# Swapping side chains between an antibody and a copper chaperone

The starting design is an antibody Fv modelled against a copper chaperone from Bacillota.

Target: MVKTILKIEGMMCGMCESHINAAIRKHFDVKKVKSSHKKGQTVIVSYEKIDTRALKKVIDETGYTLKSVEQSEDE

Starting design: VH: QVQLVQSGAEVKKPGASVKVSCKAFGYTFTDNVMHWVRQAPGQGLEWVGWINPDSDYKRYAQKFQGRVTMTRDTSISTAYMELSRLRSDDTAVYYCARAEYSLPFAYPSWGQGTMVTVSS VL: DIQMTQSPSSVSASVGDRVTIACQASQYIYDFLNWYQQRPGKAPQLLIYKATNLHSGVPSRFSGSGSGTDFTLTINSLQPEDFATYYCQQFLFIPFTFGGGTKLEIK

Predicted complex (target, then binder):
């Protein structure tokens, strides 16, 4: 399992959270995705590591800005 | 009641720049995202970009990147769109459009439009 | 970019008719789609947001349906004030593209 934490600028409300979740699910095979506009954060749980360049491209296409990516692997 | 009042019509030559203003009334200007949308004569609608007047966060359609600048002056509740290196196919009515806080991608309020004509 | 294709490009109908307007996205966009009405010489007005939600103050004769790539705006019991051009707009990815419009003419 891989946990990916995105810091994202531009989320203002619950619709922004749903918007980012949908964009991520459209492009990546993920087990869980949860976005918080209050924290400016999206947490992704996936079976495989997600390419950070691909993440940036997808977030940029939504109109938000990806500020940072942190990934960790669990066995 | 929400009202968006835009600056008057402009006639420009190719290569010039234009700056359209949009003054907001009847709501807290910094609470809502402002979008800019244009419409060439007899044609459909085209999204240009958006600005969050609170944070100054902005994004533009790729085709305008490098030619458009969206700004705001929160002290007078006014948003601006500047388009440079104008060409004849930039001739259009330019609208500012206010999104609601919970619906930043839908536009319940629109300015009256500003006609920008680019001709030699 | 996501292309939005509207059909028909124009339609003539009588007061009281039921009219449907189709909008198709070139990619899957879930329900991230809005509908706007534009009367001649006026700015557009929001009708429906997020595919199916009627904007406050819009008459109940308007409704939206669909998800994914295929969307429909329906006007039940057409009224004289419904003479206008109608646009769909996707908002999943920038640029937030509009359809080409459907001009509704009243006989």
């Amino acid at each position: 399992m891989v946990k990916t934490i995105l810091k994202i600028e531009g989320m203002m409300c619950g619709m922004c959270e749903s918007h980012i979740n949908a964009a991520i699910r459209k492009h990546f095979d993920v087990k869980k995705v949860k976005s918080s506009h209050k924290k400016g954060q999206t947490v992704i749980v996936s079976y495989e590591k997600i390419d950070t360049r691909a993440l940036k491209k997808v977030i940029d296409e939504t109109g938000y800005t990806l500020k940072s990516v942190e990934q960790s692997e669990d066995e | 009641q929400v009202q968006l009042v835009q600056s008057g019509a402009e006639v420009k030559k190719p290569g010039a720049s234009v700056k359209v203003s949009c003054k907001a009334f009847g709501y807290t200007f910094t609470d809502n995202v402002m979008h800019w949308v244009r419409q060439a004569p007899g044609q459909g609608l085209e999204w240009v970009g958006w600005i969050n007047p609170d944070s100054d966060y902005k994004r533009y359609a790729q085709k305008f990147q490098g030619r458009v600048t969206m700004t705001r002056d929160t002290s007078i509740s006014t948003a601006y769109m500047e388009l440079s290196r104008l060409r004849s196919d930039d001739t259009a009515v330019y609208y500012c459009a206010r999104a609601e806080y919970s619906l930043p991608f839908a536009y319940p309020s629109w300015g009256q439009g500003t006609m920008v004509t680019v001709s030699s | 970019d996501i292309q939005m294709t509207q059909s028909p490009s124009s339609v003539s109908a009588s007061v009281g008719d039921r009219v449907t307007i189709a909008c198709q996205a070139s990619q899957y966009i879930y329900d991230f789609l809005n509908w706007y009405q534009q009367r001649p010489g006026k700015a557009p007005q929001l009708l429906i947001y997020k595919a199916t939600n009627l904007h406050s103050g819009v008459p109940s004769r308007f409704s939206g349906s669909g998800s994914g790539t295929d969307f429909t705006l329906t006007i039940n019991s057409l009224q004289p004030e419904d003479f206008a051009t109608y646009y769909c707009q996707q908002f999943l990815f920038i640029p937030f593209t509009f359809g080409g419009g459907t001009k509704l003419e009243i006989k």

Binder residues are marked HC (heavy chain) or LC (light chain), and unmarked residues belong to the target. Numbering runs sequentially along each chain.

The HC surrounds the target's M12 loop and reaches M15, while HC Y57 and HC R59 form hydrogen bonds around G63 to T65. The LC lays aromatic rings along the helix bearing H19, A22 and K26, and also meets E61. All structures and binding changes here come from computation, not experiment.

## HC L103I + P104E

Q: What happens with isoleucine and glutamate in CDR-H3?

A: HC L103I + P104E scores far below the starting design. HC L103 originally touches M15, and HC P104 rests against M12, C13 and M15. The mutant cannot be placed reliably. A charge may suit this sulfur-rich patch poorly, though either swap could be responsible.

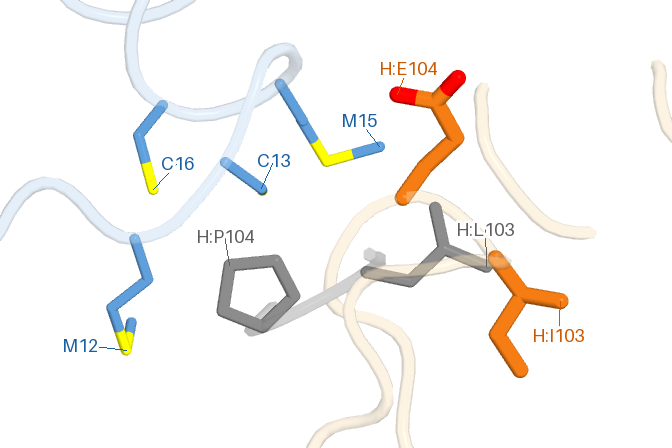
HC L103I + P104E overlaid on the earlier pose near M12, C13 and M15, with old side chains gray, new ones orange and target residues blue. These views use one predicted model apiece and draw its polar contacts as dashes; the text follows the consensus of the predictions, so the two can differ.

## LC Y30T

Q: How does threonine compare with tyrosine beside the helix?

A: LC Y30T is a poorer predicted binder. Tyrosine lies against A22 and K26 and hydrogen-bonds to the A22 backbone. Threonine only grazes A22, probably because it is too short to cover this surface.

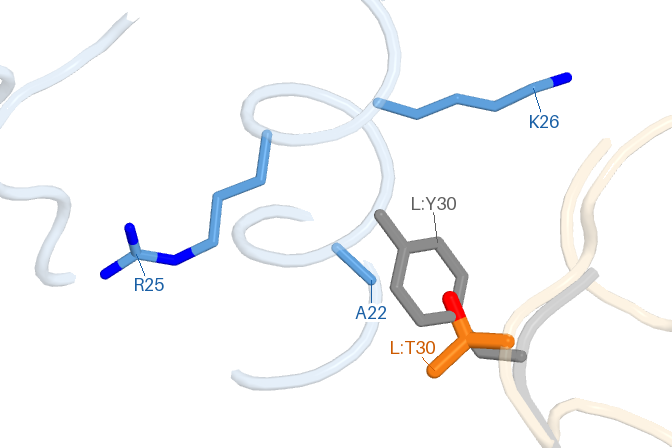
LC Y30T beside target A22, R25 and K26.

## HC Y57N + F105L

Q: What comes of replacing these two HC rings?

A: HC Y57N + F105L scores about level with the working design, still the original. Asparagine trades tyrosine's broad contact with E9, G10 and G63 to T65 for a hydrogen bond to E9. Leucine keeps H19 but loses Y64. New packing elsewhere, including HC W50 against G63, may compensate.

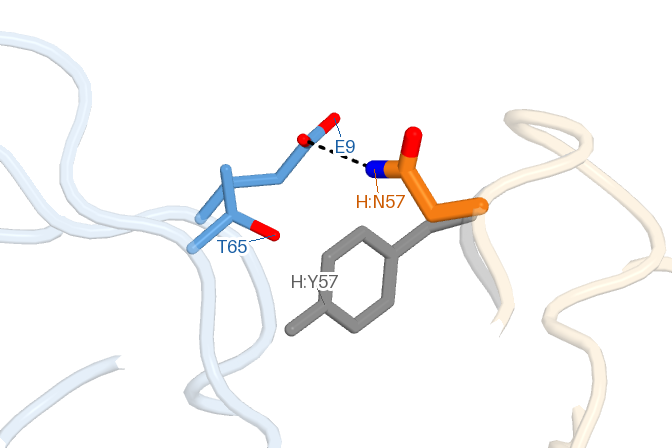
HC Y57N near target E9 and T65, with the old binder overlaid on the new pose.

## HC Y57F

Q: Does this tyrosine's hydroxyl matter?

A: HC Y57F leaves predicted affinity essentially unchanged and is not kept. The hydrogen bonds to G63 and T65 vanish while the ring's packing remains. Those bonds may only repay the cost of taking the hydroxyl out of water.

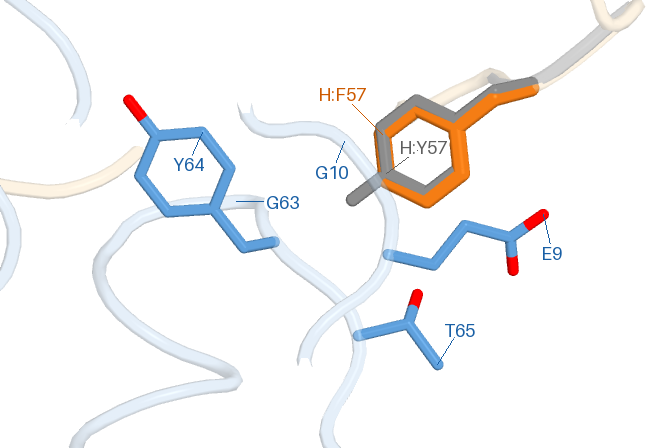
HC Y57F among target E9, G10, G63, Y64 and T65.

## LC F32L + F93S

Q: How do leucine and serine fare in place of phenylalanines?

A: By the score, LC F32L + F93S is far inferior. LC F32 normally covers H19 and A22, while LC F93 spans A23, K26, H27, E61 and T62. No dependable pose emerges, so losing both rings may remove too much nonpolar surface.

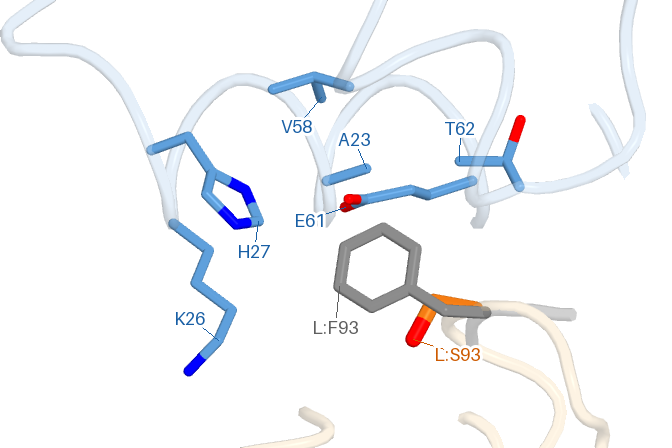
LC F93S near target A23, K26, H27, E61 and T62.

## LC I94T

Q: What does a polar side chain do at LC 94?

A: LC I94T scores much the same, and isoleucine stays. The backbone-to-backbone hydrogen bond with E61 survives. Packing against E61 and G63 gives way to another bond to the E61 backbone, apparently an even trade.

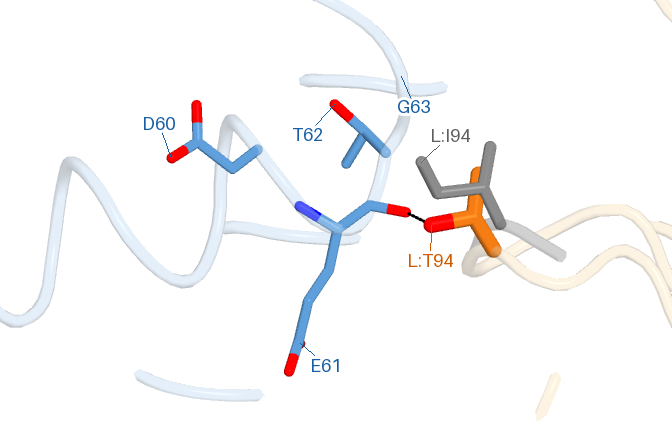
LC I94T beside target D60 to G63.

## HC P104K + LC F93N

Q: What if lysine enters CDR-H3 and asparagine enters CDR-L3?

A: HC P104K + LC F93N is expected to reduce affinity sharply. It removes both the proline against M12, C13 and M15 and the ring between A23 and E61, and its pose is uncertain. Both mutants lacking this proline fare badly, hinting that its rigidity matters, but neither isolates it.

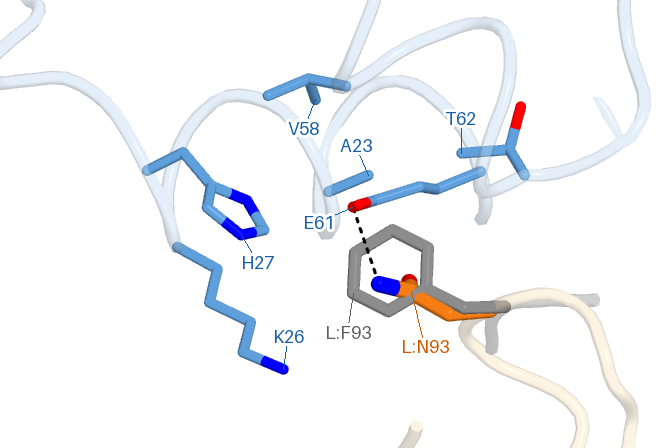
LC F93N near target A23, K26, H27 and E61.

## LC L92N

Q: Can asparagine stand in for a leucine of similar size?

A: LC L92N is a much poorer predicted binder. Leucine leans on K26 while its backbone hydrogen-bonds to H19. The mutant has no trustworthy pose to inspect, but the result suggests that this site prefers a nonpolar side chain.

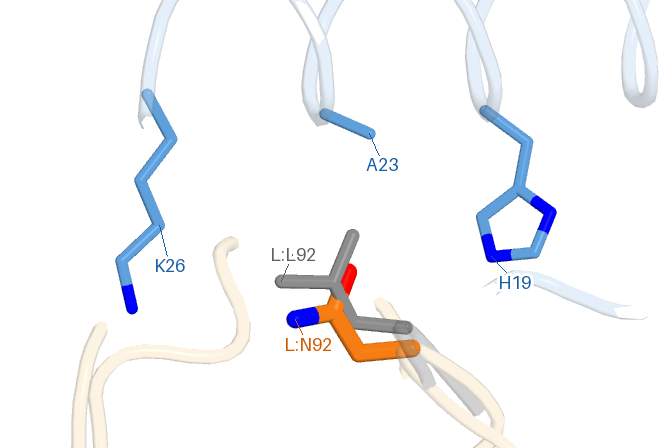
LC L92N facing target H19, A23 and K26.

## HC Y101I + LC Y30F

Q: What follows when two tyrosines become nonpolar residues?

A: HC Y101I + LC Y30F scores above the original and becomes the working design. Isoleucine packs against M12, replacing a hydrogen bond to its backbone. Phenylalanine loses the bond to A22 but still covers A22 and K26. Meanwhile, K26 gains a bond to the LC Y28 backbone and loses contact with LC L92 and LC F93. Nonpolar packing plausibly suits methionine, though neither swap can claim the gain alone.

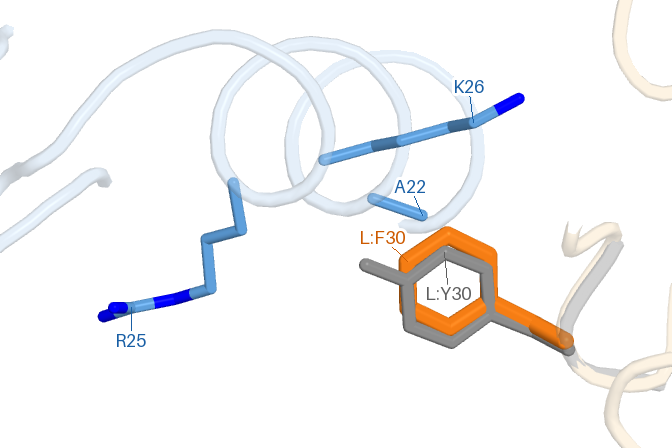
LC Y30F beside target A22, R25 and K26.

## HC Y57W + LC F93V

Q: What about enlarging one side chain and shrinking another?

A: HC Y57W + LC F93V is inferior to the new working design by the score. Tryptophan touches E9, G10 and T65 without tyrosine's hydrogen bonds. Valine retains E61 but gives up A23, H27 and T62. Since those bonds seem dispensable in HC Y57F, tryptophan's bulk or the lost packing is a likelier cause.

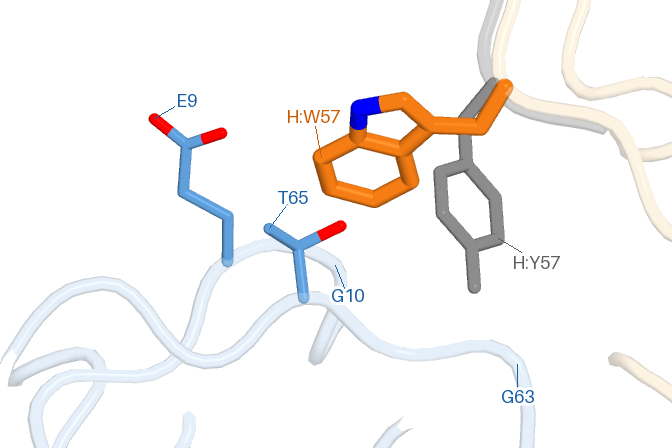
HC Y57W near target E9, G10, G63 and T65, with the old binder overlaid on the new pose.

## LC L92F + F93L

Q: What if neighboring leucine and phenylalanine trade places?

A: LC L92F + F93L is expected to enhance affinity, and both swaps carry forward. LC F92 keeps the backbone bond to H19 and adds packing across H19, A22, A23 and K26. LC L93 holds E61 and T62 while releasing A23 and H27. The ring seems better placed at LC 92, where it can lie along the helix.

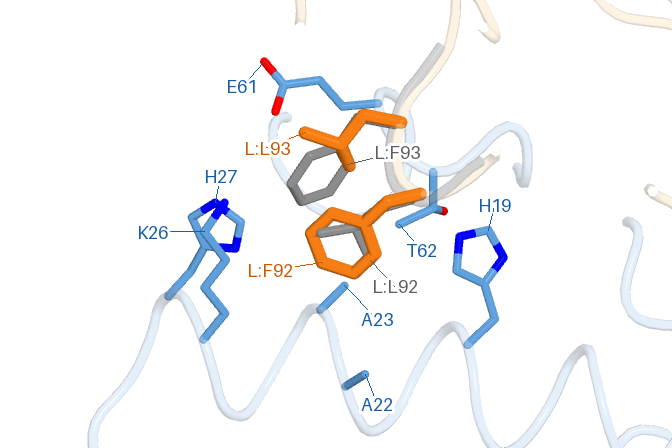
LC L92F + F93L with target H19, A22, A23, K26, E61 and T62.

## LC I94L

Q: Are isoleucine and leucine interchangeable here?

A: LC I94L scores below the working design. Its own contacts with E61 and G63 are unchanged. Elsewhere, HC W50 shifts from M12 to G63, HC Y57 loses Y64, and HC R59 gains a salt bridge with D60. These mixed changes do not clearly explain the drop.

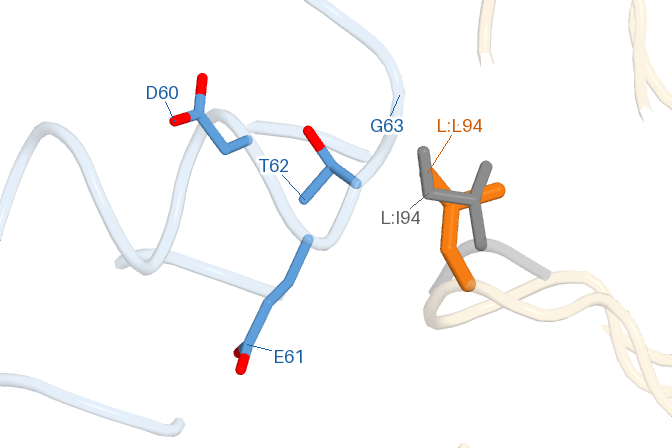
LC I94L beside target D60 to G63.

## LC L93N + I94T

Q: How does a polar pair fare next to E61?

A: LC L93N + I94T is a comparable predicted binder and is not adopted. Asparagine keeps E61 but loses T62, and threonine again exchanges packing for a hydrogen bond. With LC F92 present, LC 93 apparently need not be large or nonpolar.

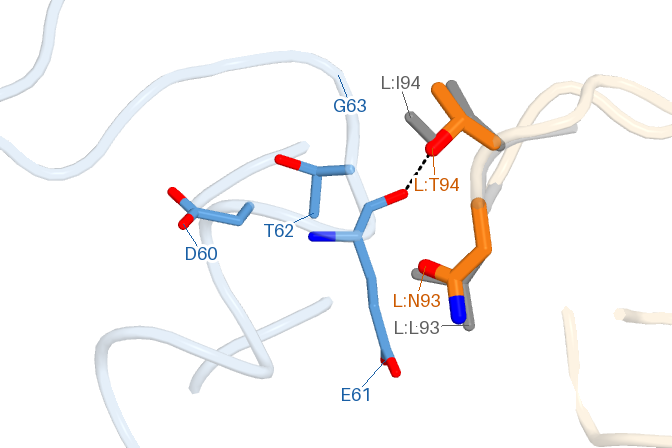
LC L93N + I94T alongside target D60 to G63.

## HC L103N

Q: What does an amide do beside M15?

A: HC L103N is superior by the score and joins the working design. Leucine by now only brushes M15, whereas asparagine settles against it. HC F105 also moves from Y64 to H19. A compact polar group may fit more comfortably here while remaining compatible with water.

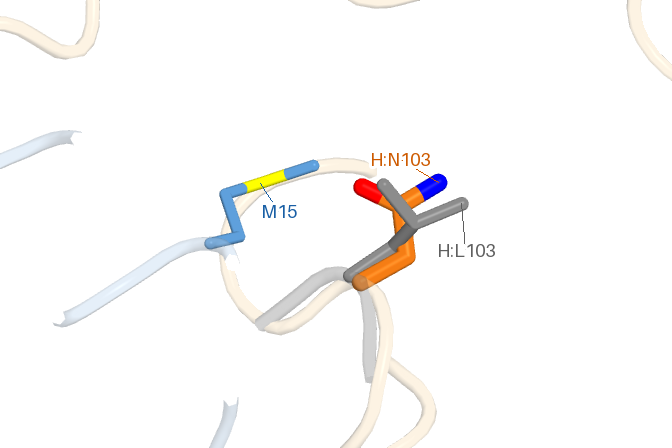
HC L103N next to target M15.

## HC F105M + LC I94V

Q: How do methionine and valine compare with the larger residues they replace?

A: HC F105M + LC I94V is expected to reduce affinity. Methionine loses the ring's contact with H19 and only skims Y64. Valine preserves the E61 contacts but no longer reaches G63. Either loss of packing could contribute.

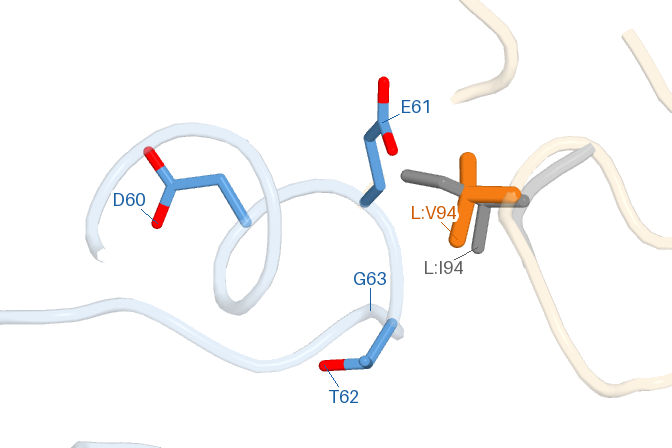
LC I94V beside target D60 to G63.

## HC N103D

Q: What does a negative charge do at HC 103?

A: HC N103D scores on a par with the working design, so asparagine stays. Aspartate makes only glancing contact with M15, which LC K50 now meets. Small size and polarity may therefore matter more here than direct packing.

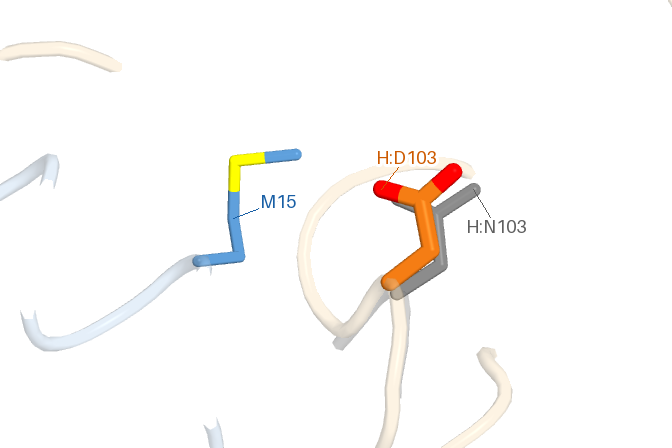
HC N103D next to target M15.

## The design with HC Y101I + L103N and LC Y30F + L92F + F93L

The best design overall carries these five swaps. It is a far better predicted binder than the start, with a confidently modelled interface.

Final design: VH: QVQLVQSGAEVKKPGASVKVSCKAFGYTFTDNVMHWVRQAPGQGLEWVGWINPDSDYKRYAQKFQGRVTMTRDTSISTAYMELSRLRSDDTAVYYCARAEISNPFAYPSWGQGTMVTVSS VL: DIQMTQSPSSVSASVGDRVTIACQASQYIFDFLNWYQQRPGKAPQLLIYKATNLHSGVPSRFSGSGSGTDFTLTINSLQPEDFATYYCQQFFLIPFTFGGGTKLEIK

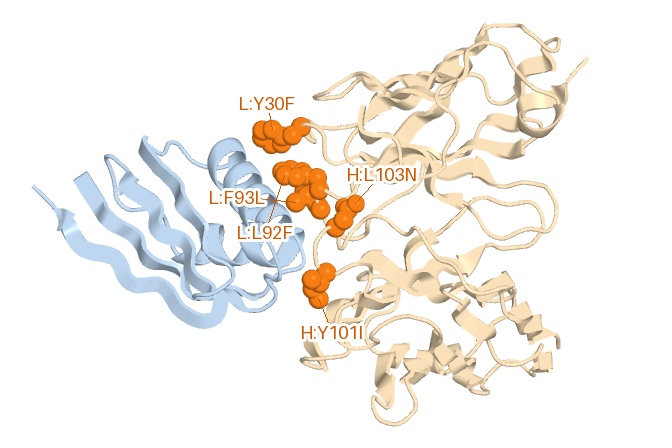
The final complex, with the target pale blue, the binder pale orange and side chains that differ from the start as orange spheres.

## What this target wants

Along the target's H19 to K26 helix, the predictions favor aromatic rings at LC 30 and LC 92, supported by LC F32 and HC F105. Around M12 and M15, they favor nonpolar packing from HC W50, HC I101 and HC P104, with a small polar residue at HC 103. Several of these preferences rest on paired swaps or contacts alone.

Near E61 to T65, HC R59 and LC 94 hydrogen-bond to the target backbone. Isoleucine or threonine serves at LC 94, tyrosine or phenylalanine serves at HC 57, and LC 93 can be smaller once LC 92 supplies the ring.

The predictions argue against threonine at LC 30, asparagine at LC 92 and leucine at LC 94. Less certainly, they also discourage replacing HC P104 with a charged residue or stripping rings from the helix face.